The target is a nuclear transport factor 2 family protein from Lentzea. Its binding site consists of an exposed β-strand and the face of a helix beside it, and the binder is a 67-residue minibinder.

Target sequence: MYGMSYDEVMQWFAKWDELAVKGEVEQMADMALFPINTVTDGSATSWDRERFLKEMGAQLGGGGEVKMESVRTPHFINDNLVFVITDGTINGYTVRYGDLLVKVGDEWKFQTMVQGGWA

Starting binder: SRLLVNINPDPSSGRWFANVIVRKGDKTVKPVVYLADESDGLSREEIRRRLLAAAEEVERRFLEENR

Predicted structure:
């Protein structure tokens, strides 16, 4: 049933969001499939785990006030592959992300990050 | 403080809700907020606005209780 996979993906993001708010980058890395692709305007690269920890740790370690509101819309390619569009705001600025998740065994893993204006 | 609000329709009921995370220092709360029946006929933008306002009230109370 397609609703069970939807719930799994939403629970995955709930865990991801909690870890991000807490700055638990090592646990976030455990939720990713390396190498993780990072795609932005005119650029694409892949990060290994070590680079992910460095880049994500720097981004989440800012310590400032954050207000984020978002809606996530999953688009399943099949039962094991989902592209998720996030629409929202961060501190009043409109954002839109794309995230590819891949099911490995029984676990969803973050495999590709798509975000504009990040180079 | 950090406030994160993820807004979703509940696929089983069709009602809208928010997963809210509020963090101040090392304290975190994760309440769920619903606008179920009141969301019928509302635009997506109005639903998001109402759930964000409710989440901001949760943040306000959390910060008062953890001064």
């Amino acid at each position: 049933m397609y609703g069970m996979s939807y719930d799994e993906v939403m629970q995955w993001f709930a865990k991801w969001d909690e870890l991000a708010v807490k700055g638990e980058v090592e646990q976030m890395a455990d939720m990713a499939l390396f190498p993780i692709n990072t795609v932005t305007d005119g650029s694409a690269t892949s990060w290994d785990r070590e680079r992910f920890l460095k880049e994500m740790g720097a981004q989440l370690g800012g310590g400032g006030e954050v207000k984020m509101e978002s809606v996530r819309t999953p688009h399943f390619i099949n039962d094991n592959l989902v592209f998720v569009i996030t629409d929202g705001t961060i501190n009043g600025y409109t954002v839109r992300y794309g995230d590819l998740l891949v099911k490995v065994g029984d676990e969803w893993k973050f495999q590709t990050m798509v975000q504009g204006g990040w180079a | 403080s950090r406030l994160l609000v993820n807004i979703n329709p509940d696929p089983s009921s069709g009602r809208w809700f928010a997963n809210v995370i509020v963090r101040k220092g090392d304290k975190t709360v994760k309440p769920v907020v619903y606008l179920a029946d009141e969301s019928d006929g509302l635009s997506r933008e109005e639903i998001r606005r109402r759930l964000l306002a409710a989440a901001e009230e949760v943040e306000r109370r959390f910060l008062e209780e953890n001064r």

All structures here are computed, as is every verdict on whether a change strengthens, weakens or maintains binding; nothing is measured.

In the starting model, the binder's N-terminus and first strand run along the target strand, with binder S1, L3, V5 and I7 making backbone hydrogen bonds to target V66, M68 and S70. Binder R2, L4, I21, R23, T28 and K30 meet the target helix around D17, E18, V21 and K22. From the binder's own helix, R48 forms a salt bridge with target E69, and E56 with target K67. This design is the first template, the running best on which each change is made.

Round 1 tests S1E, which is expected to hurt binding. Like the serine, the glutamate at the binder's N-terminus makes a backbone hydrogen bond to target V66, but it also brings a negative charge close to target E65. Repulsion between these carboxylates is a plausible cost. Elsewhere, binder P11 loses contact with target Y6, while binder E56 settles against target K67.

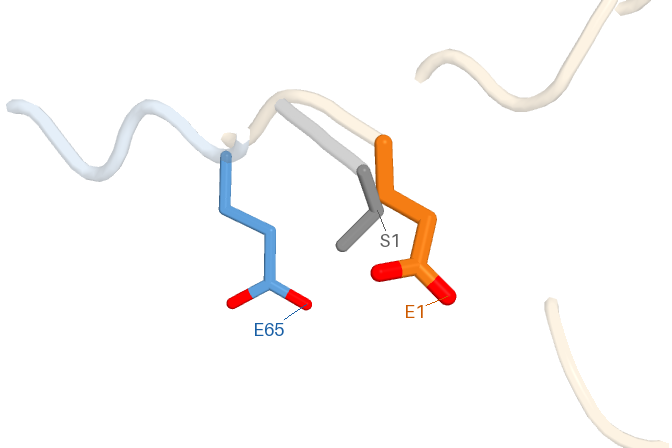
S1E beside target E65, with the old side chain in gray, the new one in orange and the target residue in blue. Throughout, dashed lines are the polar contacts of just the one model drawn; a bond that most other predictions lack is treated as absent in the text.

Round 2 tries S1M, and predicted binding is sharply reduced. The serine's backbone bonds to target V66, whereas the methionine variant cannot be placed reliably on the target at all. Methionine is uncharged, so repulsion cannot account for both results at this position. A small side chain may simply suit this end of the chain better than a long one.

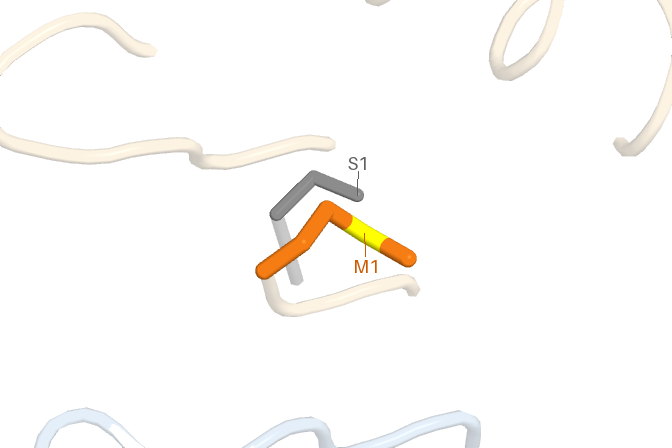
S1M at the binder's N-terminus, with no target residue near enough to be drawn.

Round 3 combines L4T and V5I in the first strand, and together they are expected to hurt. Binder L4 lies against target D17, V21 and M68, but the smaller, more polar threonine reaches only D17. Isoleucine at position 5 retains the valine's backbone bonds and its contact with target E69. Binder R48 also loses its hold on target V71 and D87, and the hydrogen bond to the target V21 backbone passes from binder R2 to R23. Lost hydrophobic contact at position 4 is a likely cause, though neither change is tested alone.

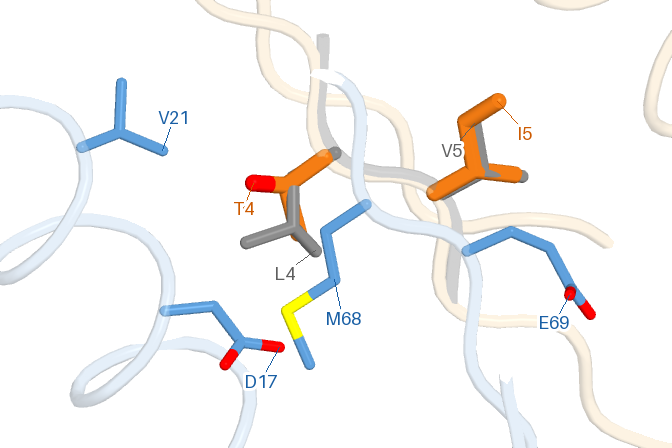
L4T and V5I with target D17, V21, M68 and E69.

With R23L in round 4, predicted binding is essentially unchanged. On the binder's second strand, leucine rests against target V21 and K22 just as arginine does, which suggests that the positive charge is dispensable here. Binder R2 gains a hydrogen bond to the backbone of target G64, and binder I21 loses touch with target V21. The template keeps R23.

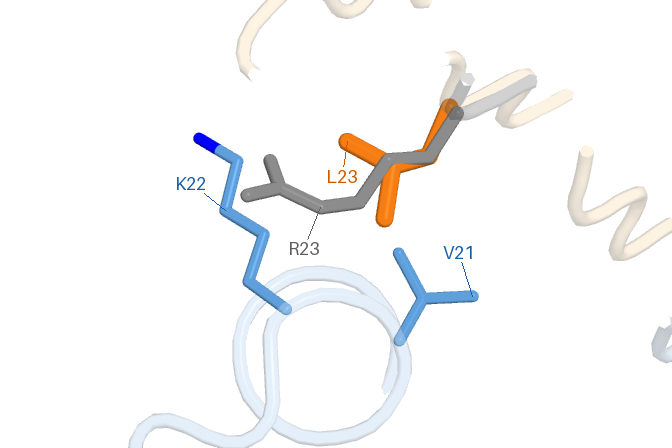
R23L next to target V21 and K22.

Round 5 introduces I7Q, a change expected to hurt badly. Binder I7 pairs with the backbone of target S70 and lays its side chain against target E69 and V71. With glutamine, no dependable bound arrangement emerges. A polar amide is probably a poor substitute for a branched hydrocarbon that favors a strand and covers the target's valine.

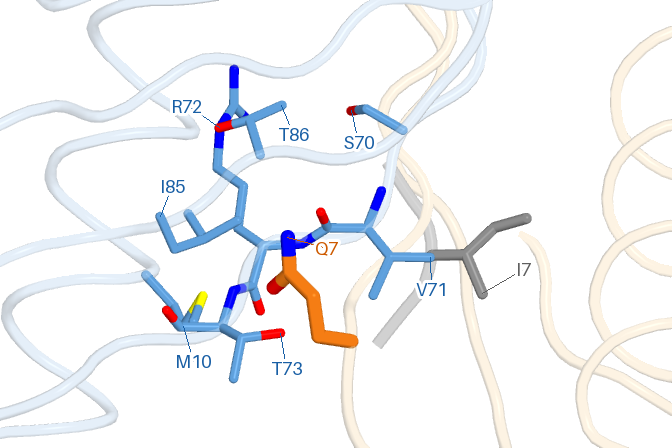
I7Q overlaid on the template's pose, with target residues including S70, V71, R72 and I85.

In round 6, V5H greatly reduces predicted binding. Binder V5 sits in the middle of the paired strand, bonded to the backbones of target M68 and S70 and touching target E69. The histidine variant's position on the target is too uncertain to read contacts from. Its ring may fit poorly where a compact valine supports the pairing.

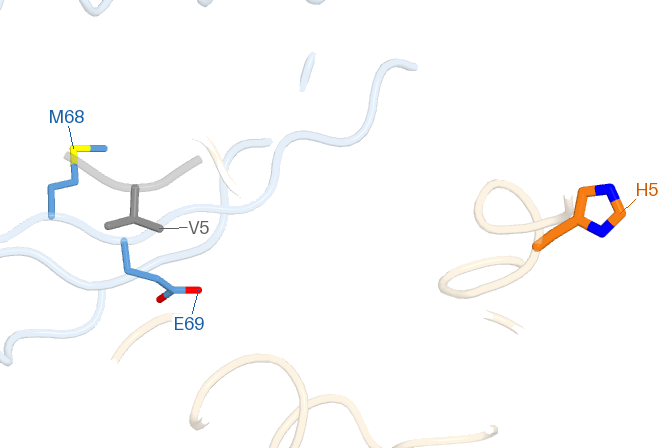
V5H superimposed on the template's pose, near target M68 and E69.

Round 7 pairs R2T with V5R, and predicted binding falls steeply. In the template, binder R2 touches target V21 and V66 and hydrogen-bonds to the V21 backbone, while binder V5 holds the center of the strand pairing. The variant yields no trustworthy complex, even though an arginine near target E69 might look attractive on charge alone. Either change, or both, could be responsible.

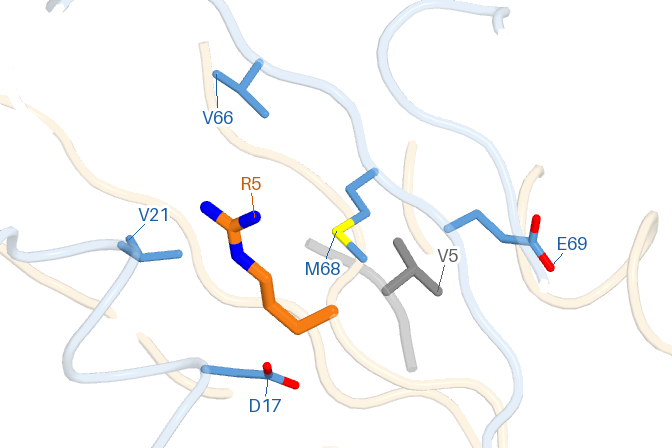
V5R laid onto the template's pose, with target D17, V21, V66, M68 and E69.

R2P, in round 8, is expected to hurt severely. The model finds no convincing way to seat this variant, so the reason is an inference. Proline removes the long side chain that spans target V21 and V66. It also lacks a backbone NH and restricts the chain's shape, which could distort the strand just where it starts to pair.

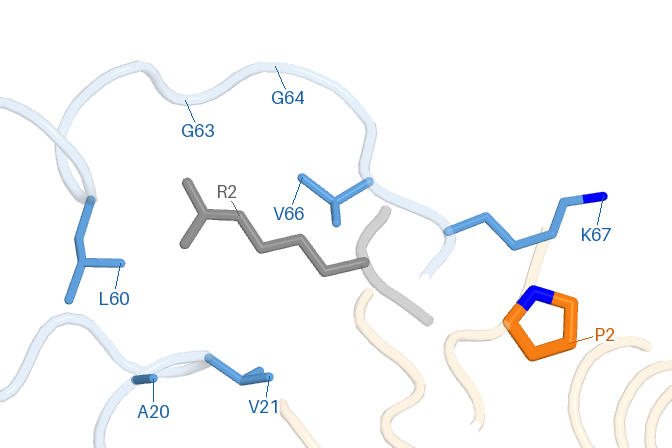
R2P placed on the template's pose, among target residues including V21, L60, G64 and V66.

Round 9 makes the change R23Q and leaves predicted binding about where it was. Glutamine keeps the arginine's contact with target V21 but not with target K22. Binder E56 gains contact with target K67, and binder P11 parts from target Y6. Position 23 appears tolerant of both polar and nonpolar replacements, and the template stays as it is.

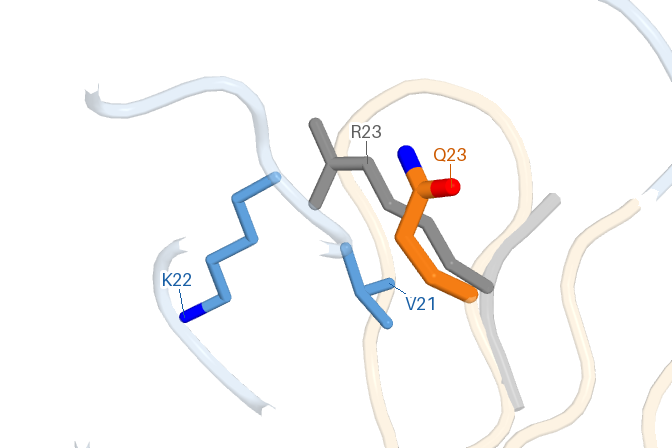
R23Q with target V21 and K22.

Round 10 brings N6R and P11N, and predicted binding is reduced. Binder N6 hydrogen-bonds to the backbone and side chain of target S70. Arginine keeps the side-chain bond and adds a salt bridge to target D17, but gives up the backbone bond and presses against the like-charged target R72. In the binder's loop, asparagine does not maintain the proline's contact with target Y6. Binder R23 gains hydrogen bonds to the backbone of target V21 and K22, yet the balance is unfavorable, and this round alone cannot divide the cost between the changes.

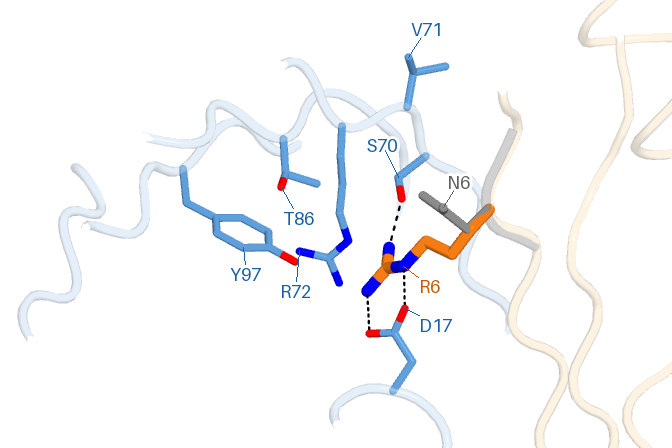
N6R among target residues including D17, S70, V71 and R72.

Round 11 tests R2K, which is expected to help. Lysine lies against target V21 and V66 as arginine does, but without the hydrogen bond to the V21 backbone. Binder R48 also loses its bond to the backbone of target D87. These contacts do not explain the gain. The K2 design becomes the template.

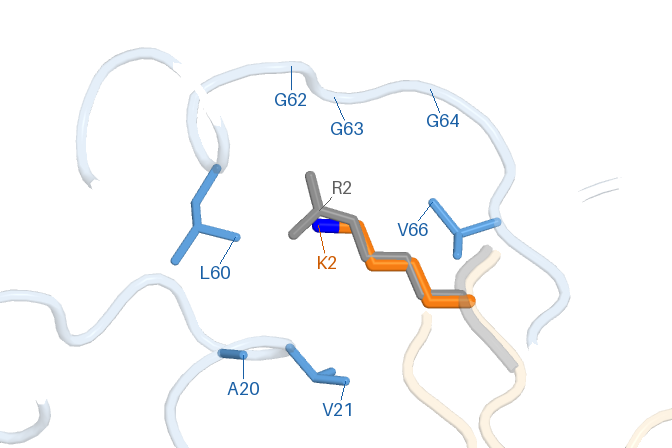
R2K with target residues including A20, V21, L60 and V66.

In round 12, N6R on its own reduces predicted binding. Arginine again bridges to target D17 and bonds to the side chain of target S70, while losing the asparagine's bond to the S70 backbone and approaching target R72. Binder R48 regains its bond to target D87. With binder P11 intact, the loss can be assigned to N6R. The nearby positive charge and the missing backbone bond probably outweigh the new salt bridge.

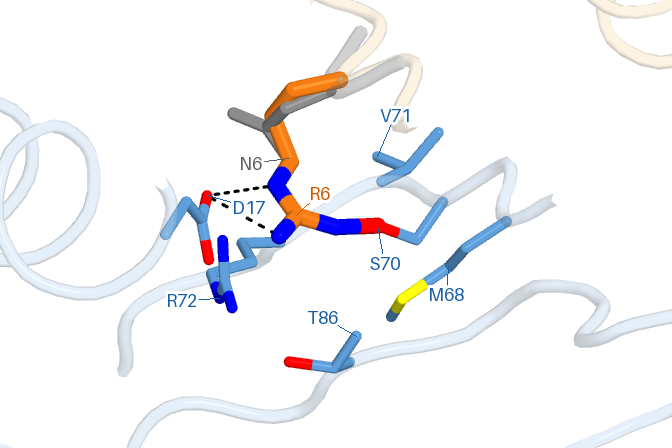
N6R with target residues including D17, M68, S70 and R72.

Round 13 tries I7V, and predicted binding is improved. Valine preserves the isoleucine's backbone pairing with target S70 and its contacts with target E69 and V71. Binder R48 recovers its hydrogen bond to the backbone of target D87, although that bond also returns in round 12 without a net benefit. Unlike glutamine, valine remains hydrophobic and β-branched, and its smaller size may fit this spot more comfortably. V7 joins K2 in the template.

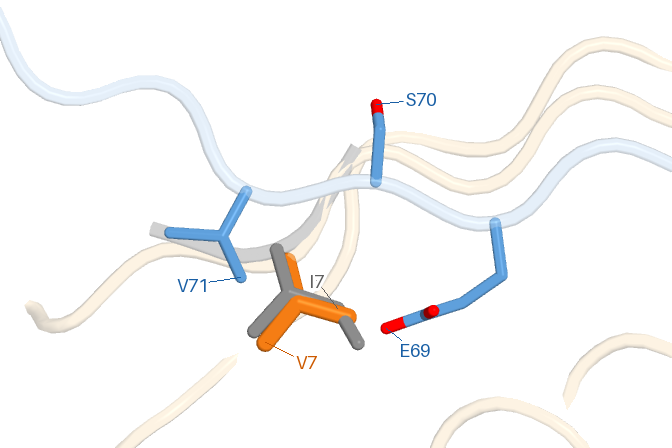
I7V against target E69, S70 and V71.

The changes in round 14, K2G and R48K, are expected to hurt a great deal. In the current template, binder K2 touches target V66, and binder R48 lies across target E69 and V71, forming a salt bridge with E69 and a hydrogen bond to the target D87 backbone. No reliable complex is predicted for the variant. Glycine removes a side chain and may loosen the strand, while lysine keeps the charge of arginine without its broad hydrogen-bonding group. Their effects cannot be separated.

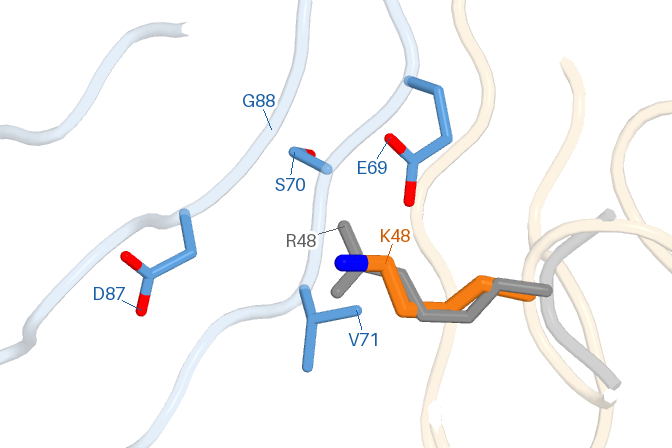
R48K with target E69, S70, V71, D87 and G88.

Round 15 combines L4I and P9S, and the pair improves predicted binding. Isoleucine keeps the leucine's contacts with target D17, V21 and M68, in contrast to the earlier threonine. Neither proline nor serine at binder position 9 touches the target consistently, but neighboring N8 now hydrogen-bonds to target Y6. Meanwhile, binder N6 loses its bond to the side chain of target S70, and binder I21 its contact with target V21. Isoleucine's preference for strands could contribute, as could a backbone freed from proline. Both changes enter the template, with the credit unresolved.

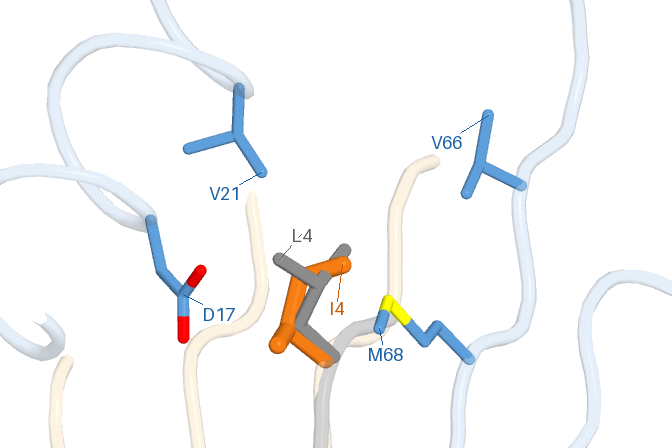
L4I with target D17, V21, V66 and M68.

Round 16 puts V7Q together with L52H, and predicted binding is strongly reduced. Binder V7 contacts target E69 and V71, and L52 on the binder's helix also rests on target E69. Both nonpolar side chains become polar, and the variant has no credible placement on the target. This agrees with the earlier result for glutamine at position 7, so the effect of L52H itself remains unknown.

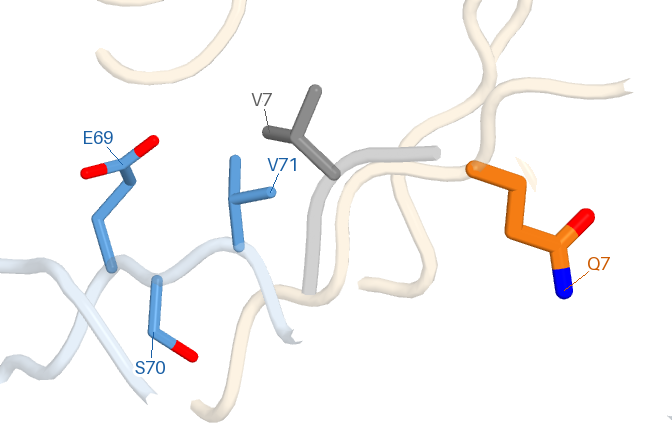
V7Q overlaid on the template's pose, beside target E69, S70 and V71.

The best design is the template from round 15, carrying R2K, L4I, I7V and P9S. Its predicted binding is much improved over the start, and its interface is modelled with confidence.

Final binder: SKLIVNVNSDPSSGRWFANVIVRKGDKTVKPVVYLADESDGLSREEIRRRLLAAAEEVERRFLEENR

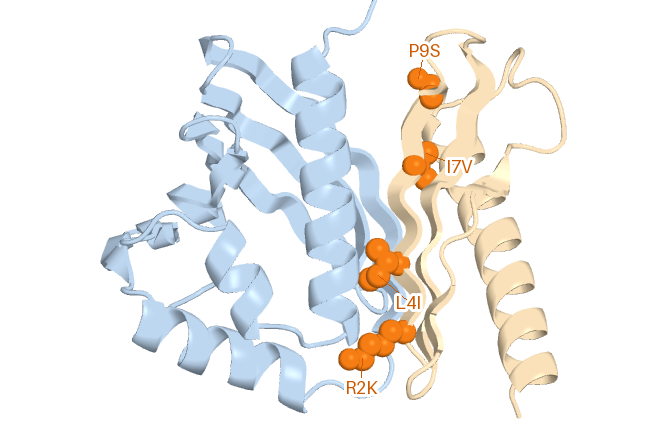
The whole final complex, with the target in pale blue, the binder in pale orange and the side chains that differ from the start as orange spheres.

For this target, the predictions favor a binder whose positions 1, 3, 5 and 7 pair with the backbone of target V66, M68 and S70. Among the residues tried, they prefer a small serine at binder position 1, lysine at 2 against target V21 and V66, and compact valines at 5 and 7 beside target E69 and V71. Position 4 appears to need a hydrophobic side chain large enough to reach target V21 and M68, with isoleucine favored in combination with serine at 9. Position 6 does better with asparagine bonded to target S70 than with arginine. Around the strand, the best model retains salt bridges from binder K30, R48 and E56 to target E18, E69 and K67, respectively, while binder position 23 accepts arginine, leucine or glutamine.

The predictions argue against long side chains at binder position 1, proline at 2, and larger polar residues at 5 or 7. They also disfavor placing a negative charge beside target E65 or a positive one beside target R72, even when the latter brings a new salt bridge.